# Shaping a minibinder for YmcA

The target is the cell fate regulator YmcA from Bacillaceae.

Target sequence: MSYSTEDILKQAEALADDMGNLDEIEHFHQLEAKLNENKKVQTYINQIKMKQKQAVNLQAYGKREAQQQMEKEIDEIQEKIDGIPVVQEFKESQVVTNHILQSITQNIQHTVFKDDEADK

Starting binder: QRVNLPRRRLTSRRDAAAYLVEALVEAFPLSLGPRGRFVVDRAEYRARILGDPSALDGVFVLR

Co-folded model of the target and the binder:
Amino acid sequence: MSYSTEDILKQAEALADDMGNLDEIEHFHQLEAKLNENKKVQTYINQIKMKQKQAVNLQAYGKREAQQQMEKEIDEIQEKIDGIPVVQEFKESQVVTNHILQSITQNIQHTVFKDDEADK
Amino acid sequence: QRVNLPRRRLTSRRDAAAYLVEALVEAFPLSLGPRGRFVVDRAEYRARILGDPSALDGVFVLR
């Protein structure tokens, strides 16, 4: 009894497509679109990306104090972006989406154990 | 969306189910943070950022 990884990958992709039709996943997409349209959010994201690149450079040159200060500045921007209502909504939707995925993955494993016992 | 997961020898239902779960997580782009995995805390976020800044597009700011 052998299992085709190619067939399993196709099943996973089909399931992910079906999950994309869930209301909760559609809501997540709507919030993602709102984030992409929000100039304030995009400005903060770009600032974080730039400072993270600077922190990587400072680490590579062994400038630990300057790196730590840059990371502090990143944390401060993170707190500001977290205070934006659409960002809070997105984080809540991400938690819901994570729970759905975890529930489905647990069901897959539980169903396999149940099928082993019910095949009688 | 094409899943890039290493092929493995699968000889049991448990191994096949584990592979399916891993493949589903890789194929599911909406719930995935940087690098296509769930990102639930800042320490993991930092480790990914320092290793691959290009993985930050889209959602790395939100944990």
């Amino acid at each position: 009894m052998s299992y085709s990884t190619e067939d399993i990958l196709k099943q996973a992709e089909a399931l992910a497509d079906d999950m994309g039709n869930l209301d909760e996943i559609e809501h997540f997409h709507q919030l993602e679109a709102k984030l992409n349209e929000n100039k304030k959010v995009q400005t903060y994201i770009n600032q974080i990306k730039m400072k993270q690149k600077q922190a990587v450079n400072l680490q590579a040159y062994g400038k630990r104090e300057a790196q730590q200060q840059m990371e502090k500045e990143i944390d401060e921007i993170q707190e500001k972006i977290d205070g934006i209502p659409v960002v809070q909504e997105f984080k809540e939707s991400q938690v819901v989406t994570n729970h759905i995925l975890q529930s489905i993955t647990q069901n897959i494993q539980h169903t396999v154990f149940k099928d082993d016992e019910a095949d009688k | 969306q094409r899943v890039n997961l290493p092929r493995r020898r699968l000889t049991s239902r448990r191994d096949a189910a584990a592979y399916l779960v891993e493949a589903l997580v890789e194929a599911f782009p909406l719930s995935l943070g940087p690098r296509g995995r769930f990102v639930v805390d800042r320490a993991e976020y930092r480790a990914r950022i320092l290793g691959d800044p290009s993985a930050l597009d889209g959602v790395f700011v939100l944990r």

Every structure and outcome here is a computational prediction, not a laboratory measurement.

## The second helix and the tail

Does aspartate in place of Arg42, with alanine in place of Leu62, make a better binder? No, it is predicted to be on par with the starting design, which remains our template, the best design so far. Neither original residue holds a steady contact. The pose shifts, bringing binder Ile49 against target Val56 and Gln59, without apparent benefit.

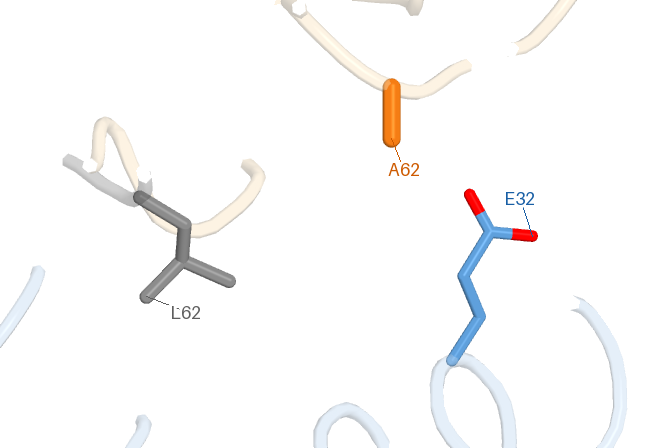
Alanine (orange) in place of Leu62 (gray), with target Glu32 (blue) and the old binder overlaid on the new pose. Only one of the repeated predictions is pictured each time, with dashes for its possible hydrogen bonds; the discussion ignores those that don't recur across predictions.

Will a variant with histidine in place of Gln1, aspartate in place of Arg46 and threonine in place of Phe60 bind worse? No, it should bind about equally, and the template stays. The original residues at most graze the target, and the variant cannot be placed reliably.

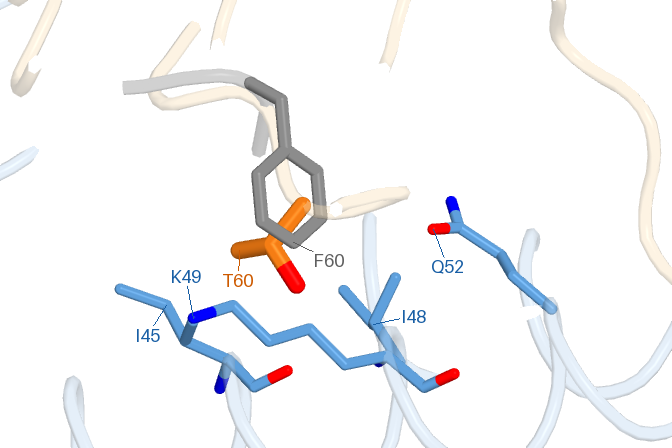
Threonine in place of Phe60, overlaid on the earlier pose, with target Ile45, Ile48 and Gln52.

Would lysine in place of Arg2, leucine in place of Phe38 and isoleucine in place of Phe60 be a step backward? No, the prediction is more like standing still, so none is kept. These positions also have little contact to lose, and the new pose is uncertain.

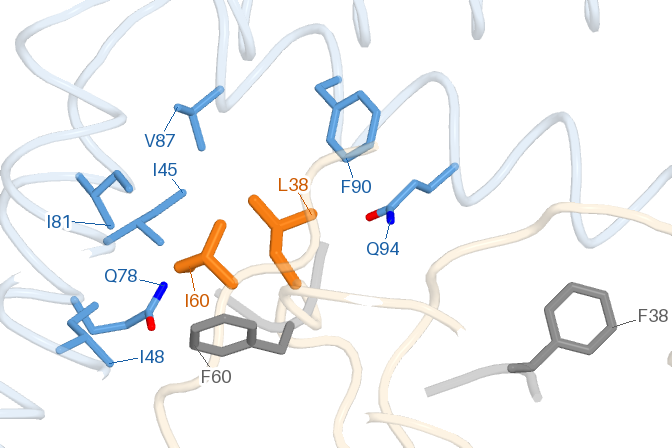
Isoleucine in place of Phe60 and leucine in place of Phe38, with target Ile45, Ile81 and Phe90.

## Both helices and their flanking loops

Could alanine in place of Val21 and phenylalanine in place of Arg35 weaken the interaction? Unlikely; they are predicted to strengthen it greatly, and this variant becomes the template. Arg35, in the binder's second helix, had no steady partner. In a shifted pose, the phenylalanine nestles among target Leu35, Val41, Ile45, Ile81, Val87 and Phe90, while its backbone hydrogen-bonds to Asn36.

That hydrophobic pocket plausibly suits an aromatic ring much better than a charge. The smaller Ala21, still against target Thr105, may also help the first helix settle, so neither replacement gets sole credit.

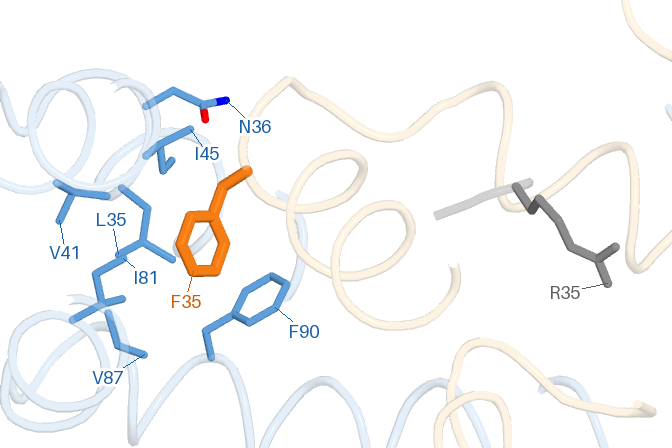
Phenylalanine in place of Arg35 among target Leu35, Val41, Ile81 and Phe90, with the old binder overlaid on the new pose.

Is the binder better with tryptophan in place of Ser12 and alanine in place of Val25? Yes, it is predicted to be, and both are carried forward. Tryptophan only brushes target Tyr3, as serine did, and alanine gives up contact with target Leu101. Binder Leu24 gains target Thr105, but two salt bridges disappear, so the contacts do not readily explain the gain.

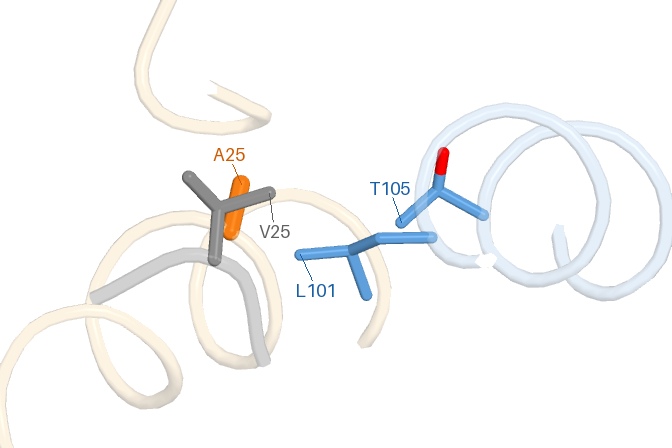
Alanine in place of Val25, with target Leu101 and Thr105.

Will valine in place of Thr11, isoleucine in place of Leu32 and serine in place of Tyr45 make binding worse? Yes, far worse in the prediction, and the template stands. Binder Leu32 had rested on target Phe28, and Tyr45 on target Gln52 and Glu71. Without a dependable pose for the variant, the damage cannot be traced.

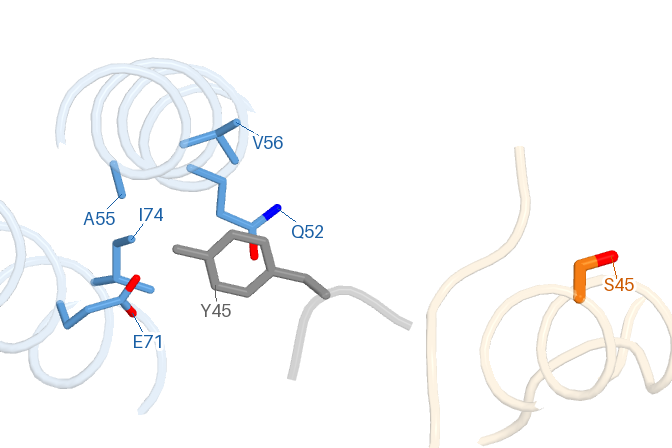
Serine in place of Tyr45, overlaid on the earlier pose, with target Gln52 and Glu71.

Would serine in place of Thr11, arginine in place of Pro29 and proline in place of Leu62 set the binder back? No, this is a predicted step forward and the new template. None of these positions makes firm contact before or after. Binder Ala17 and Phe28 gain contacts while Ala21 and Leu24 lose some, suggesting an indirect effect, perhaps through proline's restriction of backbone shape.

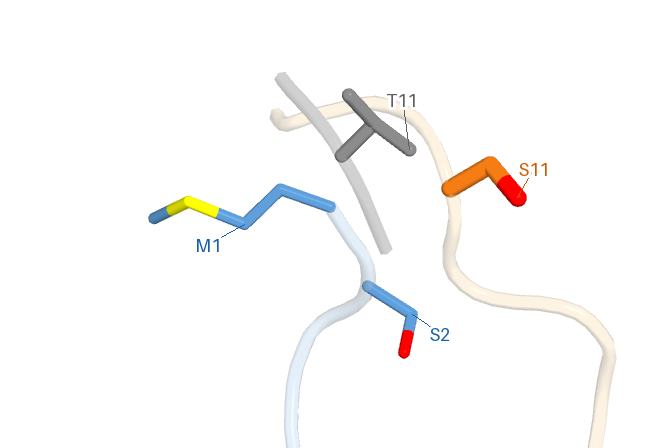
Serine in place of Thr11, with target Met1 and Ser2.

## The central binding face

Could tyrosine in place of Phe28 and threonine in place of Arg42 weaken the interaction? Yes, predicted binding falls sharply, and both are dropped. The more polar ring leaves target Met19 for Ile25 and Leu101. Threonine, probably too short to reach, loses arginine's hydrogen bonds to target Gln52 and Gln78. Either change could be responsible.

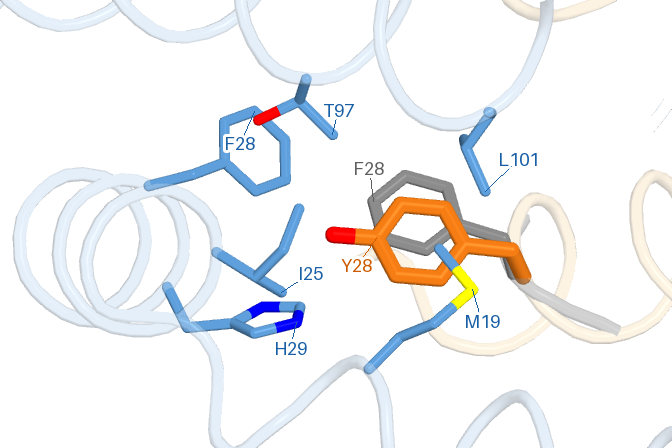
Tyrosine in place of binder Phe28, with target Met19, Ile25, Phe28 and Leu101.

Does asparagine in place of Arg37, with aspartate in place of Arg42, give a better binder? No, a much poorer one is predicted, leaving the template unchanged. The variant has no reliable pose. Aspartate was tolerated when position 42 had no steady partner, but here it displaces an arginine bonded to target Gln52 and Gln78, which may explain the difference. Losing Arg37, which skims target Glu32, could contribute.

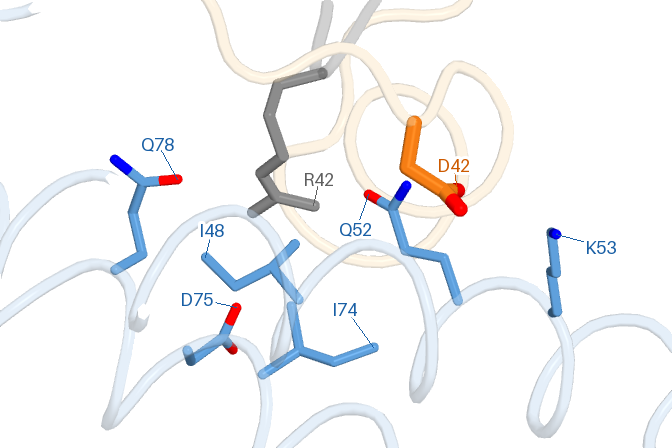
Aspartate in place of Arg42, overlaid on the earlier pose, with target Gln52, Asp75 and Gln78.

Is a variant with leucine in place of Tyr19, methionine in place of Phe38 and glutamine in place of Phe60 going to bind worse? Yes, it is modelled as far worse and is discarded. Position 19 loses target Leu9, and position 38 loses target Ile81. Binder Phe60 had lain across target Phe28, Gln94, Thr97 and Asn98, whereas glutamine hardly reaches Asn98. Removing three broad rings probably sacrifices too much packing.

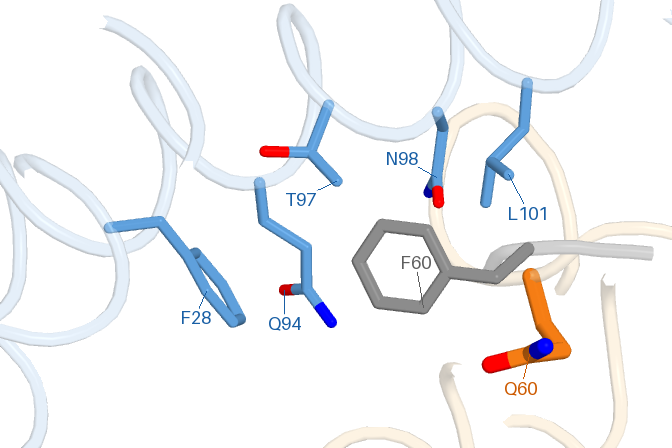
Glutamine in place of Phe60, with target Phe28, Gln94, Thr97 and Asn98.

Would valine in place of Ala23 and threonine in place of Phe60 be a step backward? Yes, predicted binding worsens, so the template holds. Valine sits more fully against target Leu9 and Ala12, but threonine loses the ring's packing and a backbone hydrogen bond to target Asn98. Binder Phe60 seemed dispensable in the starting pose and appears to matter now that it is engaged.

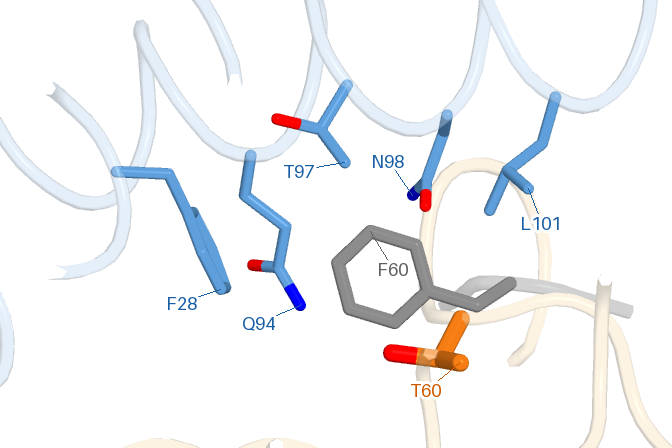
Threonine in place of Phe60, with target Phe28, Thr97 and Asn98.

Could valine in place of Ala17 and histidine in place of Ser31 weaken binding? Unlikely; it is expected to stay similar, and neither is kept. Valine meets the same target residues as alanine, Gln109 and Val112. Histidine adds contact with target Ala16 and a hydrogen bond to Asp17, but such bonds often do little more than replace bonds to water.

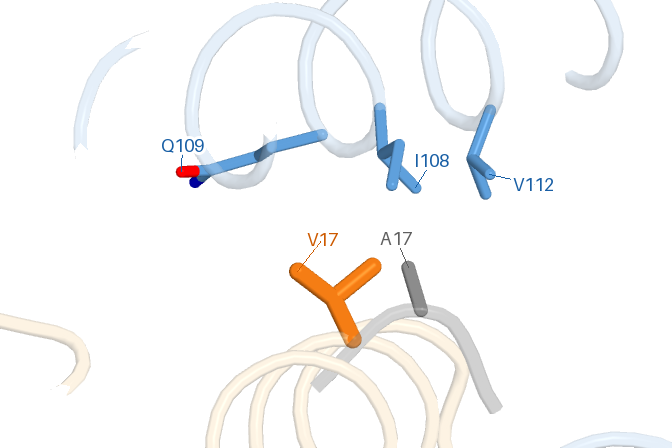
Valine in place of Ala17, with target Ile108, Gln109 and Val112.

Is the binder better with alanine in place of both Gly36 and Tyr45? No, the prediction puts it level with the template, which stays. Tyrosine's packing and its hydrogen bond to target Glu71 vanish. New contacts may compensate: Ala36 meets target Glu32 and Phe90, and binder Arg46 forms a salt bridge with target Asp75.

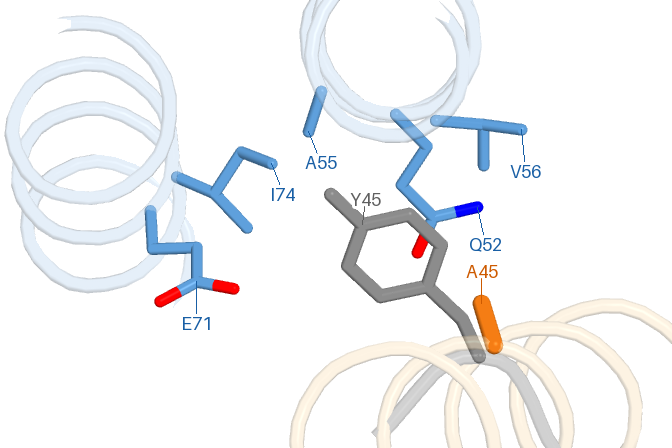
Alanine in place of Tyr45, with target Gln52 and Glu71.

## The terminal loops and neighboring helices

Will serine in place of Trp12 and asparagine in place of Gly58 make binding worse? No, predicted binding improves, and this variant becomes the template. Position 12 still only grazes target Tyr3. Asparagine keeps glycine's backbone hydrogen bond to target Gln94 and adds a bond to Asn98, while the backbone of binder Val61 bonds to target Gln102. A better-anchored tail is a plausible explanation.

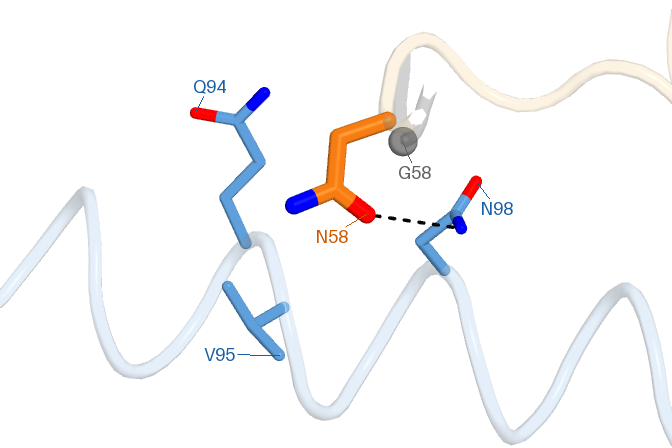
Asparagine in place of Gly58, with target Gln94 and Asn98.

Would threonine in place of Gly36 and leucine in place of Arg63 be a setback? Yes, computed binding worsens, and neither is adopted. Threonine finds target Phe28 and Phe90 and bonds to Glu32. At the tail's tip, however, Arg63 had lain along target Gln102 and Gln106, with backbone bonds to Thr105 and Gln109. Leucine makes only glancing contact, a loss that may outweigh the additions.

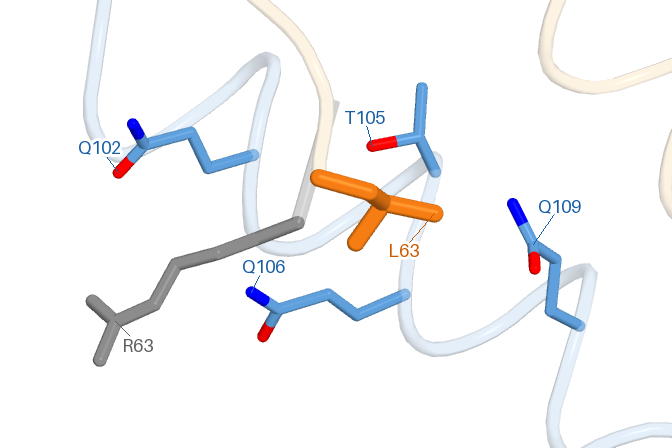
Leucine in place of Arg63, with target Gln102, Thr105, Gln106 and Gln109.

Could methionine in place of Tyr19, again with leucine in place of Arg63, weaken the interaction? Yes, it is predicted to, so the template remains. Methionine misses target Leu9. Leucine reaches target Gln102 and Gln106 this time but still lacks the backbone bonds. The repeated decline suggests that this polar patch prefers arginine, although leucine is never tested alone.

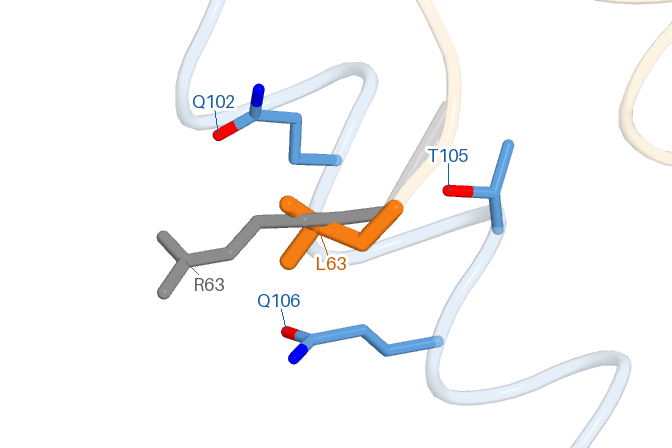
Leucine in place of Arg63, with target Gln102, Thr105 and Gln106.

Do lysine in place of Val3, tryptophan in place of Tyr19 and tyrosine in place of Ala21 make a better binder? No, a far poorer one is predicted, and it is set aside. Lysine loses valine's hold on target Leu9 and Glu13, tryptophan loses target Thr5, and tyrosine loses target Gln109. Three larger side chains reach less of the target, hinting at a poor fit.

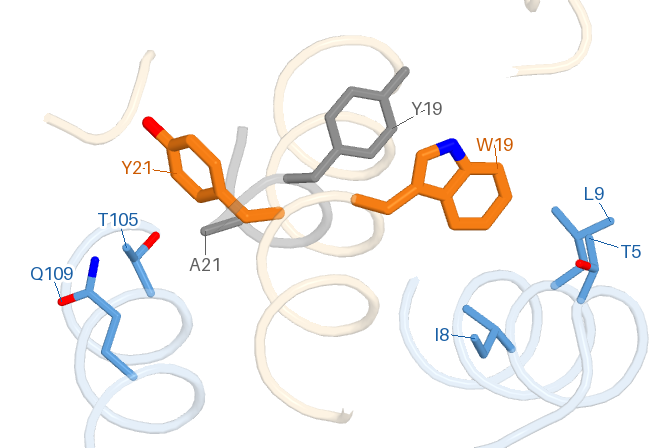
Tryptophan in place of Tyr19 and tyrosine in place of Ala21, with target Ile8, Leu9 and Thr105.

Is a variant with threonine in place of Ser11 and glycine in place of Asn58 going to bind worse? Yes, worse by prediction, and the template is retained. Position 11 remains marginal at the interface. Glycine cannot make asparagine's side-chain bond to target Asn98, and binder Val61 and Arg63 both let go of target Gln102. This supports the idea of tail anchoring without isolating it.

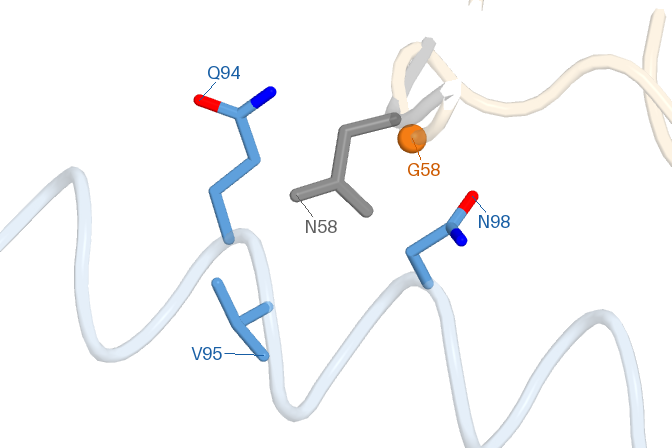
Glycine in place of Asn58, with target Gln94 and Asn98.

## The whole interface

The best design carries Ser11, Ala21, Ala25, Arg29, Phe35, Asn58 and Pro62. It is predicted to bind far better than the starting design, with a confidently modelled interface.

Final binder: QRVNLPRRRLSSRRDAAAYLAEALAEAFRLSLGPFGRFVVDRAEYRARILGDPSALDNVFVPR

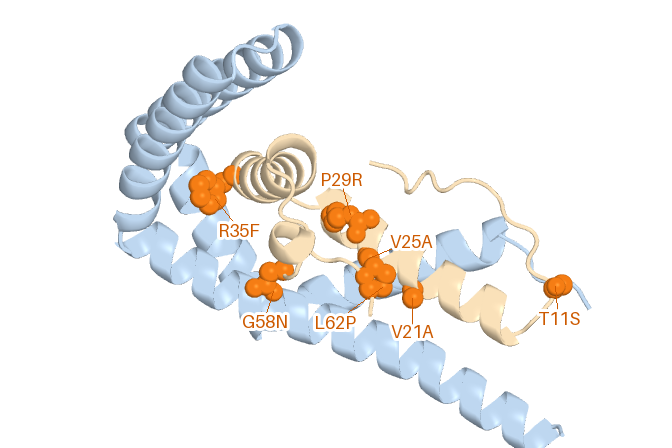
The final complex, with the target pale blue, the binder pale orange and side chains that differ from the start as orange spheres.

The predictions favor a binder that covers YmcA's hydrophobic patches with aromatic rings: Phe35 in the pocket around target Ile81 and Phe90, Phe38 beside it, Tyr19 against target Ile8 and Leu9, and binder Phe28 and Phe60 against the target's own Phe28. Along the binder's first helix, they favor Leu20 and Leu24 for packing, with small residues at 21 and 25. Polar patches appear to suit the binder's long Arg42 and Arg63 and its hydrogen-bonding Asn58.

Because replacements always come in groups, these preferences are inferences. The predictions argue against stripping the rings at 19, 38 and 60, shortening the engaged arginines, or adding bulk at 3, 19 and 21 together.